# Designing a nanobody against GrlR

The target is GrlR, a negative regulator of type III secretion, from an unclassified Bosea: MSVQAGTYRASFMTPLGAGTGVIVIQEGKARGGDSAMMYVGTYEEDDSSISAILTVTRHSNTPGIQSVFGVDNITAQFRGQVNGSLIELRGSSPQAPGIEMRATLTRLAD

The starting binder is a 114-residue nanobody: QVQLVESGGGLVQAEGSLRLSCLVSGDISILHIMGWYRQAPGKQREFVARIESDGITYYADSVRGRFTISKDNSKKTLYLQMGSLQPEDTAVYYCRLLDIGIYWGQGTQVTVSS

Backbone model:
């Protein structure tokens, strides 16, 4: 297994905005969130490649906070590369066509 | 409940071919990742190939050019076409599906005689 299990800071952006959150990854499962959204999903890796499926669901109605996909309650697919404690990803969803997210995960703990 | 059932394994001579199938039952997300893993005796389970919802494929270096992963969405079936088989390909082959959950089949034995 090449990706390190642990707690990661997620930095992400789309044309609609940017944000940060925390995500725990372990044993093919991913769980995390930010001030408004919860992340739940799975991932698979090959050598230095990683693919993931995540749902992003609003957990709080915070005034002024908009999903960077522009849609609450979305399922997205991510692809990217693992480089030690750094994971670089691109994500998209048929529920937000034409919007691509770029994300960087940096290992903080565990 | 999602279920995965592999078939197509068996005994084959070196340089031979086999085609594995994995039938999926149950409701799965429109976004999903399917793949094949294998485990030889005394070794860790290793990635073989995967295919994503949009058809993009990835292969382990050890099988690139010899194996082809594909799927038929109408039949809910994943395939692995294995060519130019070598004794090192001997393993139990497992089908795997990821959506928001992780699902494994029970495996099918592939044995390549030298």
């Amino acid at each position: 297994m090449s990706v390190q299990a642990g707690t990661y800071r997620a930095s992400f952006m789309t044309p609609l905005g940017a944000g940060t959150g925390v995500i725990v990854i372990q044993e093919g499962k991913a769980r995390g969130g930010d001030s408004a959204m919860m992340y739940v999903g799975t991932y698979e890796e090959d050598d230095s490649s990683i693919s993931a499926i995540l749902t992003v669901t609003r957990h709080s109605n915070t005034p002024g906070i908009q999903s960077v996909f522009g849609v609450d309650n979305i399922t997205a697919q991510f692809r990217g590369q693992v480089n030690g404690s750094l994971i670089e990803l691109r994500g998209s969803s048929p529920q937000a066509p034409g919007i691509e997210m770029r994300a960087t995960l940096t290992r903080l703990a565990d | 409940q999602v279920q995965l059932v592999e078939s197509g394994g068996g005994l084959v001579q070196a340089e031979g071919s086999l085609r594995l199938s994995c039938l999926v039952s149950g409701d799965i997300s429109i976004l999903h990742i399917m793949g094949w893993y294998r485990q030889a005796p005394g070794k860790q389970r290793e990635f073989v190939a995967r295919i994503e919802s949009d058809g993009i494929t990835y292969y382990a270096d050890s099988v690139r050019g010899r194996f082809t992963i594909s799927k038929d969405n109408s039949k809910k079936t994943l395939y692995l076409q294995m060519g130019s088989l070598q004794p090192e390909d001997t393993a139990v082959y497992y089908c795997r599906l990821l959506d928001i959950g992780i699902y494994w089949g029970q495996g099918t034995q592939v044995t390549v005689s030298s």

The site lies mostly on GrlR's strands. It includes a stretch from Thr42 to the acidic Glu44 and Asp46, a patch around Ile53, Thr75 and Pro94, and the polar group of Ser51, Gln77 and Arg79. Numbering runs sequentially along each chain, with no antibody scheme.

All structures and binding changes here come from computer prediction, not measurement. Each design mutates the parent sequence, meaning the best nanobody so far.

1. Do Ser53Gly and Gly101Leu raise, lower or preserve predicted binding? Ser53 in CDR2 only grazes target Gln77, as Gly101 in CDR3 does target Thr42. Together they lower it, and the nanobody can no longer be placed with confidence. Adding one glycine and removing another may change the shapes these loops prefer.

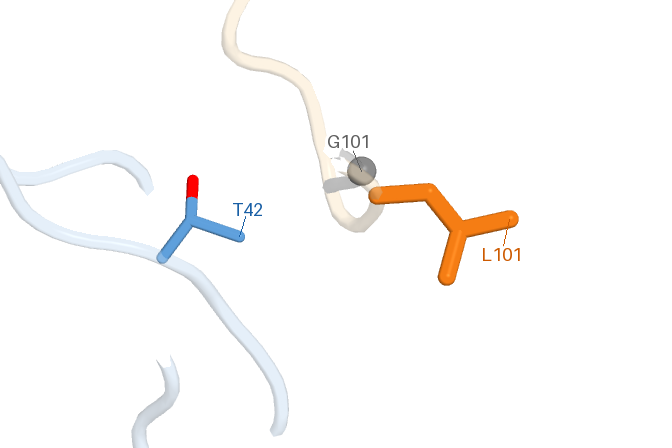
Gly101Leu beside target Thr42, with the old residue in gray, the new one in orange and the target in blue. Only one of the repeated predictions is pictured each time, with dashes for its possible hydrogen bonds; a bond that most other predictions lack is treated as absent in the text.

2. Is a design with Leu98Phe, Gly101Ala and Ile102Thr predicted to bind less well than the parent sequence? In CDR3, Leu98 rests against target Thr42 and Tyr43, Gly101 skims Thr42, and Ile102 lies on target Gly28, Lys29 and Thr42. Yes, less well, with no reliable bound structure. Crowding at 98 or lost nonpolar contact at 102 could be responsible.

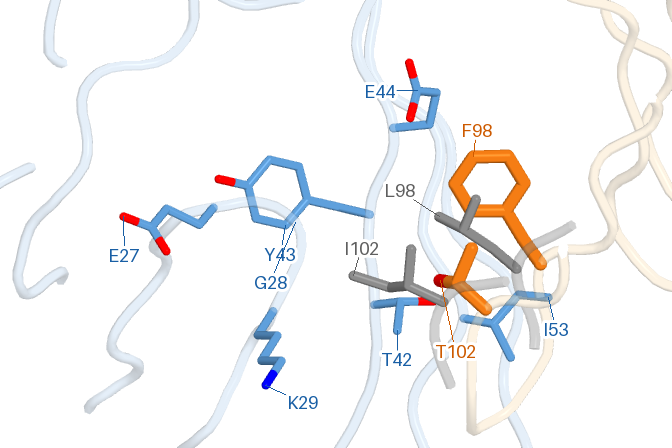
Leu98Phe and Ile102Thr near target Gly28, Lys29, Thr42 and Tyr43.

3. Is GrlR predicted to be bound less tightly after Glu52Ile? This CDR2 glutamate forms a salt bridge with target Arg79 and hydrogen bonds with target Ser51 and Gln77. Yes, the prediction is for looser binding, and the docking becomes uncertain. Isoleucine offers neither a charge nor side-chain hydrogen bonds, which probably makes it a poor partner for this polar spot.

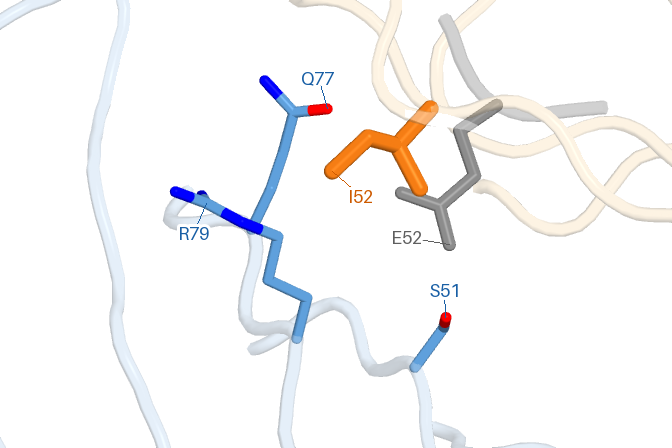
Glu52Ile with target Ser51, Gln77 and Arg79.

4. What do Leu31Phe and Asp99Phe do to computed binding? Leu31 in CDR1 nestles among target Ile53, Thr75, Ala76, Gln77 and Pro94, while Asp99 in CDR3 makes a backbone hydrogen bond to target Thr42. They lower it, leaving no trustworthy complex. Either ring could be too bulky for its surroundings.

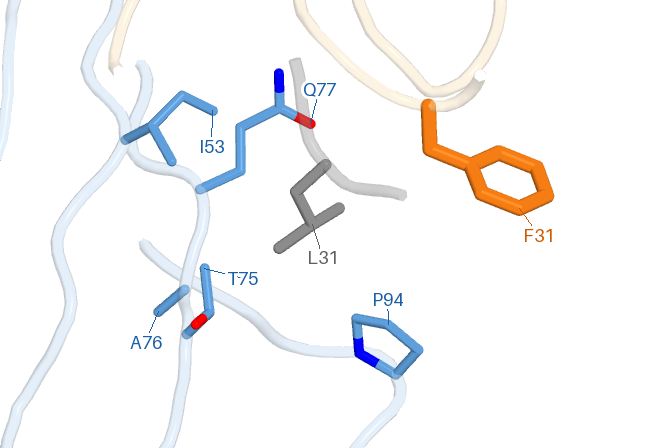
Leu31Phe, overlaid on the parent's pose, among target Ile53, Thr75, Ala76, Gln77 and Pro94.

5. Does the Arg96Tyr design bind less well in the model? Arg96, at the base of CDR3, has only slight contact with target Tyr43 and Glu44. Yes, it does, and its placement is unresolved. A positive charge near the target's acidic stretch may help even without close contact.

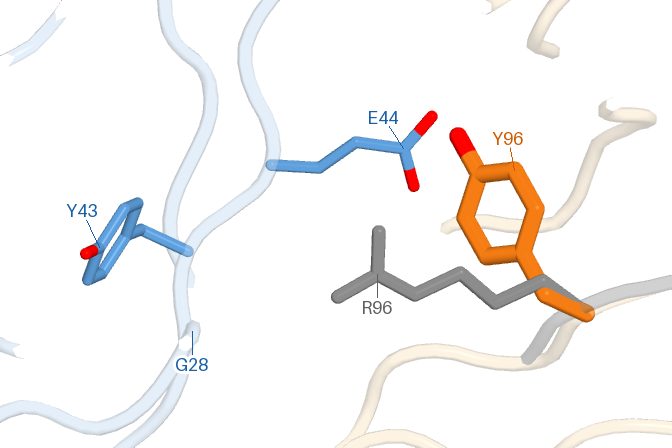
Arg96Tyr, overlaid on the parent's pose, near target Gly28, Tyr43 and Glu44.

6. Should we expect a looser hold after Ser53Gln, Ile56Leu and Tyr59Ile? These CDR2 residues brush target Gln77, Arg79 and Asp46, respectively. Yes, predicted binding weakens, and no convincing arrangement emerges. Such light contacts do not explain the loss.

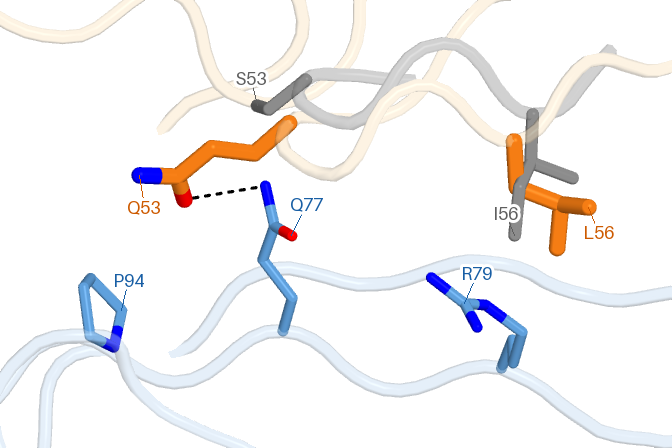
Ser53Gln and Ile56Leu with target Gln77, Arg79 and Pro94.

7. Does Ser53Arg, on its own, raise, lower or preserve modelled binding? The serine just reaches target Gln77. The mutation lowers it, and the binding geometry is left in doubt. Arginine may be too large here, or its charge may be unwelcome near target Arg79.

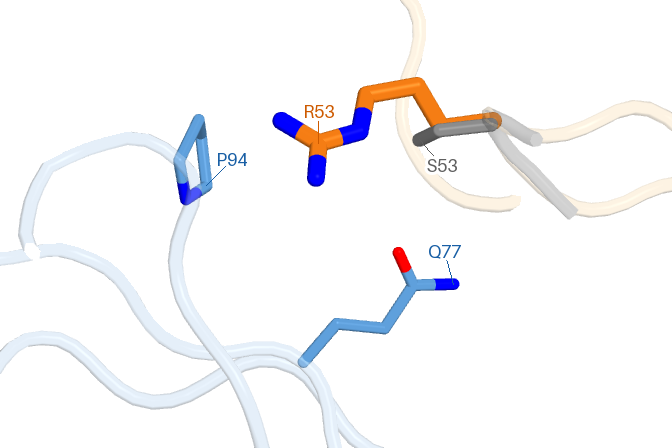
Ser53Arg beside target Gln77 and Pro94.

8. Is the Asp99Ser design expected to be a weaker binder than the parent sequence? Asp99 is linked to target Thr42 by a backbone hydrogen bond. Yes, it is predicted to be weaker, with no dependable pose. Serine could in principle keep a backbone bond, so the side chain may matter indirectly, through the shape of CDR3.

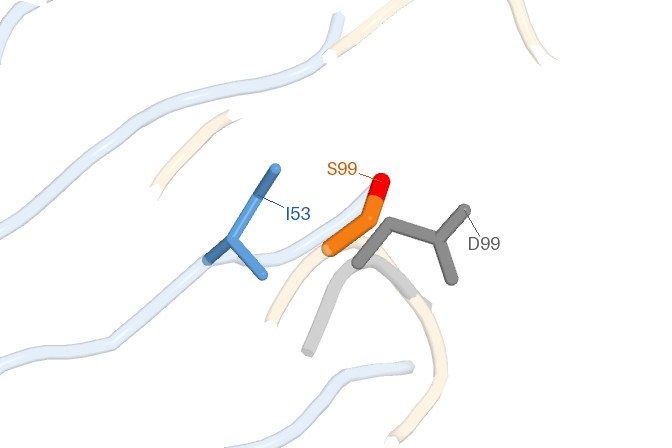
Asp99Ser with target Ile53.

9. Is the target predicted to be held less tightly after Arg50Ser, Ser53Asn and Tyr58Pro? Arg50 lies against target Glu44 and hydrogen-bonds to target Ser51. Ser53 grazes target Gln77, and Tyr58 skims target Ser49, Ser51 and Arg79. Yes, computed binding falls, and the model cannot settle on a complex. Losing arginine's reach and forcing proline into the CDR2 backbone are both plausible causes.

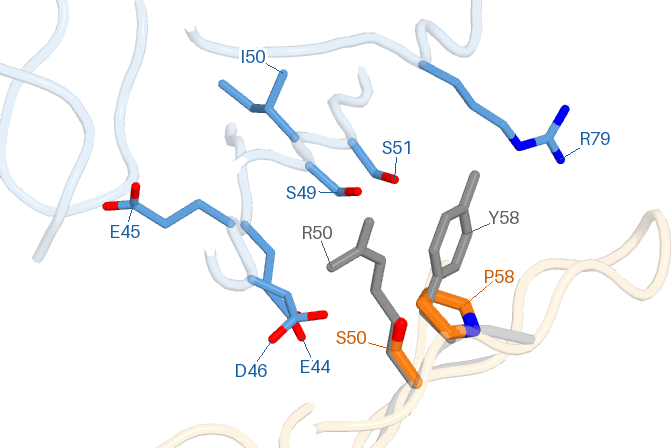
Arg50Ser and Tyr58Pro, overlaid on the parent's pose, near target Glu44, Asp46, Ser49, Ser51 and Arg79.

10. Does Leu98Asn raise, lower or preserve predicted binding? The leucine sits against target Thr42 and Tyr43. The mutation raises it, and this design becomes the parent sequence. Asn98 still touches Thr42 and now hydrogen-bonds to it. Binder Arg96 gains a hydrogen bond to the backbone of target Tyr43 and contact with target Glu44. Binder Ile56 settles against target Arg79, while binder Glu52 loses its bond to target Gln77. An amide of roughly leucine's size seems to suit the polar groups along this strand.

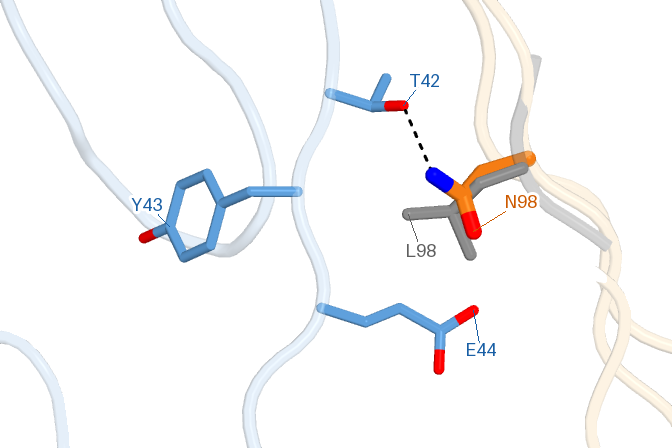
Leu98Asn with target Thr42, Tyr43 and Glu44.

11. Is a design with Leu31Ile and Asp99Thr expected to bind less well than the parent sequence? Leu31 covers the target patch around Ile53 and Pro94, and Asp99 has its backbone bond to target Thr42. No, it is predicted to bind better, and both mutations carry forward. Ile31 keeps the patch except for target Ala76, and Thr99 keeps the backbone bond. Binder Ser53 gains a hydrogen bond to target Gln77, and binder Asn98 trades close packing with Thr42 for a bond to the backbone of target Tyr43. Branched threonine may favor an extended CDR3, although this design cannot separate the two mutations.

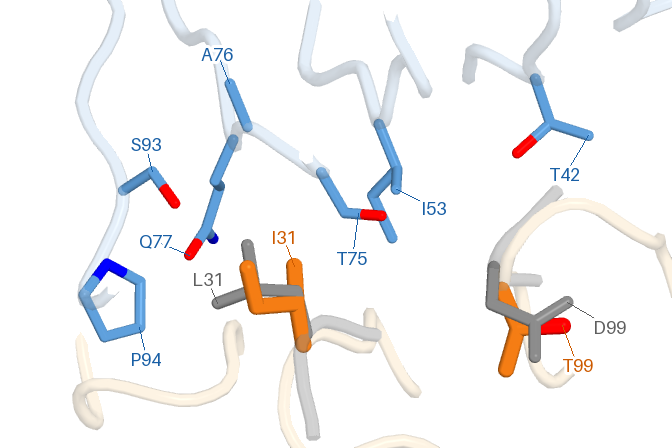
Leu31Ile and Asp99Thr with target Thr42, Ile53, Thr75, Gln77 and Pro94.

12. Will modelled binding be looser after Glu52Asp and Ser53Gln? Glu52's partners include target Ser51 and Arg79, and Ser53 now hydrogen-bonds to target Gln77. Yes, it is predicted to be far looser, with no credible docking. Aspartate keeps the charge but may fall short of those partners, while glutamine may be too long for serine's place.

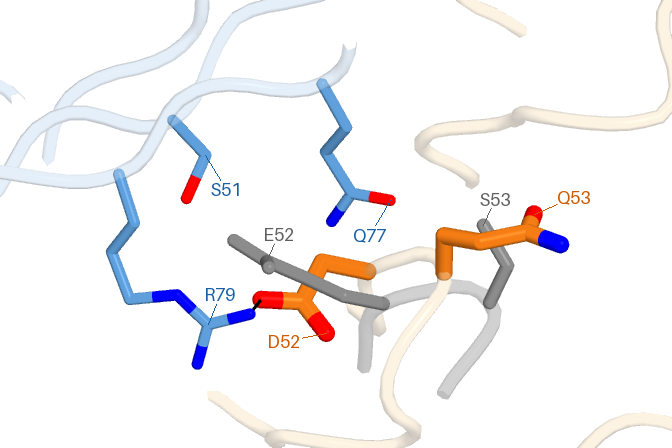
Glu52Asp and Ser53Gln with target Ser51, Gln77 and Arg79.

13. How does computed binding respond to Ser53Arg, Asp54Asn and Ile100Val? Ser53 bonds to target Gln77, Asp54 forms a salt bridge with target Arg79, and Ile100 lightly touches target Gly41, Thr42 and Thr55. It drops sharply, and the bound position becomes unclear. Neutral asparagine cannot keep the salt bridge, and Ser53Arg is unfavorable alone in design 7, so both may contribute.

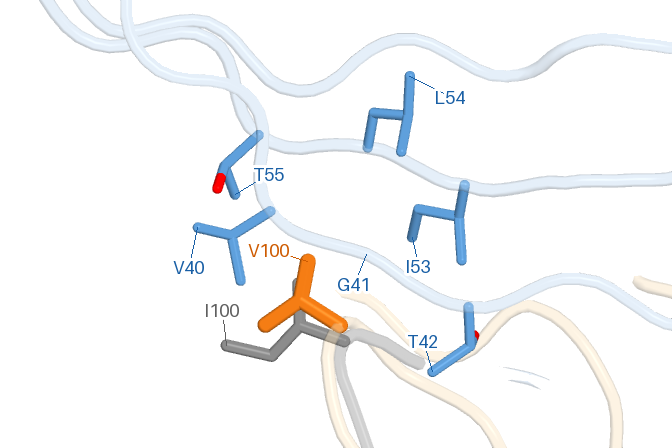
Ile100Val near target Gly41, Thr42, Ile53 and Thr55.

14. Is a design with His32Tyr, Ile56Val and Gly101Glu predicted to bind less well? His32 grazes target Ile53 and Gln77, Ile56 leans on target Arg79, and Gly101 skims target Thr42. No, modelled binding improves, and all three join the parent sequence. Each new residue makes much the same contacts as the old one, and binder Ser53 loses its hydrogen bond to Gln77. The contacts do not account for this gain.

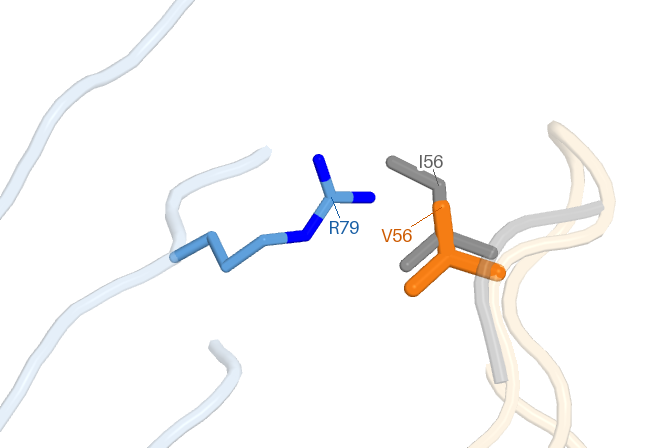
Ile56Val beside target Arg79.

15. Is GrlR expected to be bound less tightly after Ile31Lys and Tyr58His? Ile31 contacts target Ile53, Thr75, Gln77 and Pro94, and Tyr58 now rests on target Ser49. Yes, the predicted hold is much looser. Lys31 touches the same residues, while His58 only brushes target Asp46, Ser49, Ser51 and Arg79. Binder Ile33, Arg50 and Asn98 actually gain packing contacts. The cost may come from placing a charge on a partly nonpolar patch, or from the looser fit at 58.

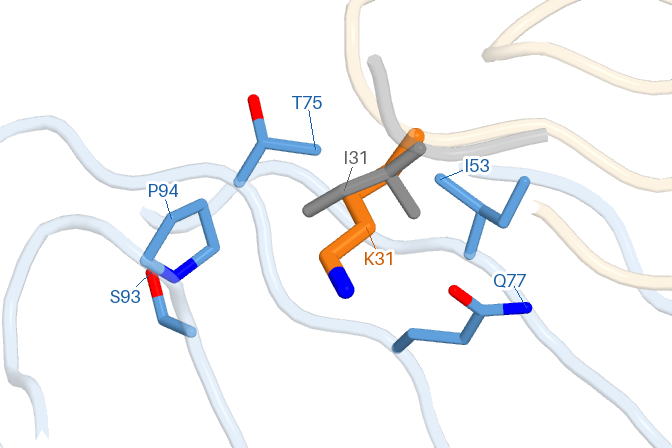
Ile31Lys among target Ile53, Thr75, Gln77 and Pro94.

16. Does Ile31Leu, which restores the starting residue, raise, lower or preserve predicted binding? Ile31 lies on target Ile53, Thr75, Gln77 and Pro94. The mutation raises it and is kept. Leu31 gives up target Ile53 and picks up target Ala76, while binder Ile33 gains contact with target Ala52. Leucine's shape appears to fit better, which suggests that Asp99Thr drives the gain in design 11, though the surrounding sequence differs.

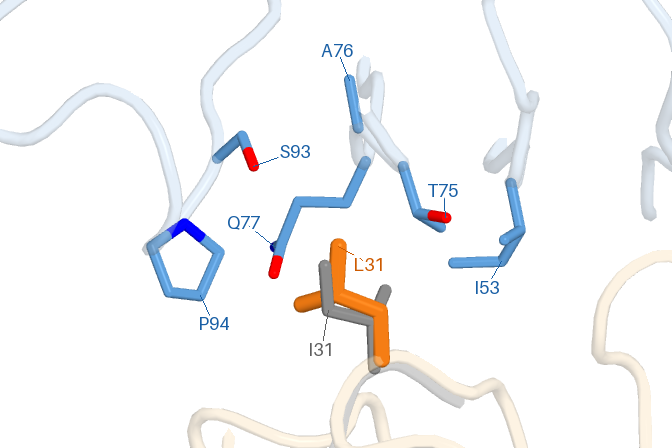
Ile31Leu among target Ile53, Thr75, Ala76, Gln77 and Pro94.

17. Is the Ser53Gln design expected to bind less well than the parent sequence? Ser53 is again only just in touch with target Gln77. Yes, less well. Glutamine makes the same faint contact. Binder Ile30 shifts from target Pro94 to Gln95, binder Leu31 regains target Ile53, and binder Glu52 loses its packing against target Arg79. The larger side chain may disturb its neighbors while adding nothing itself.

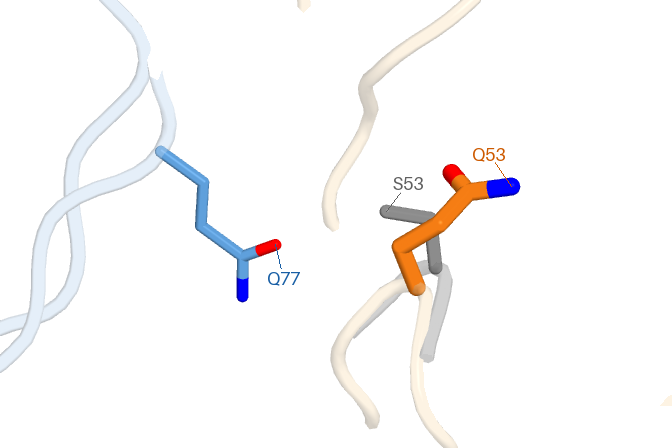
Ser53Gln beside target Gln77.

18. Will the modelled hold on GrlR loosen after Tyr32Ala, Tyr58Ser and Asn98Glu? Tyr32 grazes target Ile53, Tyr58 rests on target Ser49, and Asn98 hydrogen-bonds to target Thr42 and the Tyr43 backbone. Yes, predicted binding is far weaker, and no reliable complex remains. Glutamate lacks asparagine's hydrogen bond donor and brings negative charge near target Glu44, but removing two aromatic rings may matter too.

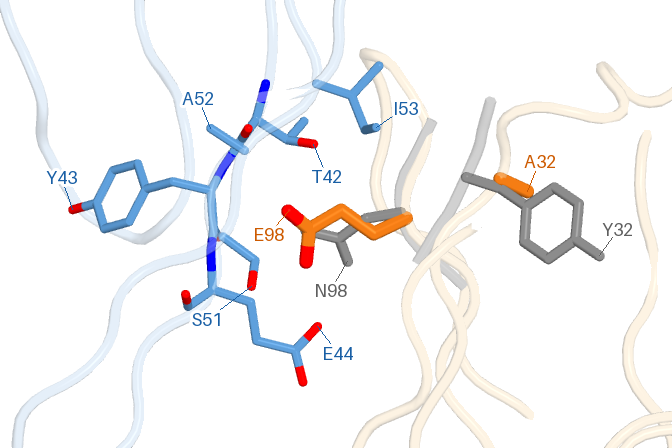
Asn98Glu and Tyr32Ala, overlaid on the parent's pose, with target Thr42, Tyr43, Glu44 and Ile53.

The best overall is design 16: QVQLVESGGGLVQAEGSLRLSCLVSGDISILYIMGWYRQAPGKQREFVARIESDGVTYYADSVRGRFTISKDNSKKTLYLQMGSLQPEDTAVYYCRLNTIEIYWGQGTQVTVSS

It differs from the start by His32Tyr, Ile56Val, Leu98Asn, Asp99Thr and Gly101Glu. Its predicted binding is far better, and its interface is modelled with confidence.

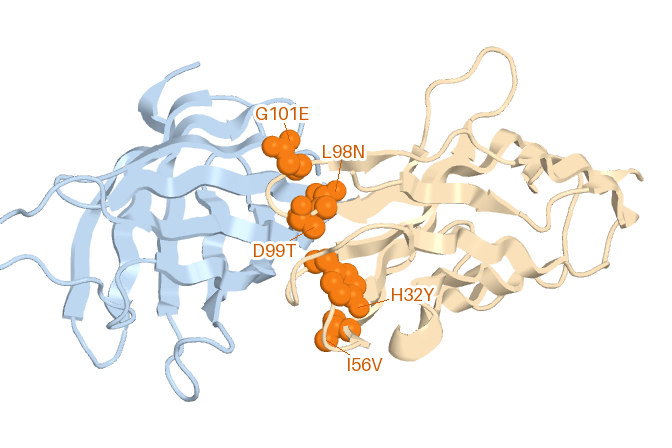
The final complex, with GrlR in pale blue, the nanobody in pale orange and side chains that differ from the start as orange spheres.

Along the target strand from Thr42 to Glu44, the predictions favor hydrogen-bonding partners. The binder supplies a neutral amide at 98, arginine at 96, a backbone bond at Thr99 and the framework's Tyr37. Around target Arg79 they favor the acidic Glu52 and Asp54, with the clearest evidence for Glu52. Nearby, binder Arg50 bonds to target Ser51 and forms a salt bridge with target Asp46.

Nonpolar side chains supply much of the rest. Leucine at 31 is preferred on the patch around target Thr75 and Pro94, with binder Ile33 over target Ile53. Binder Tyr58 rests on target Ser49 and binder Ile102 on target Gly28 and Thr42, though neither is tested alone.

The predictions argue against enlarging binder Ser53, making 52 nonpolar, swapping Arg96 for tyrosine or putting serine at 99. Lysine or phenylalanine at 31, and glutamate or phenylalanine at 98, also look unfavorable, but each appears only alongside other mutations.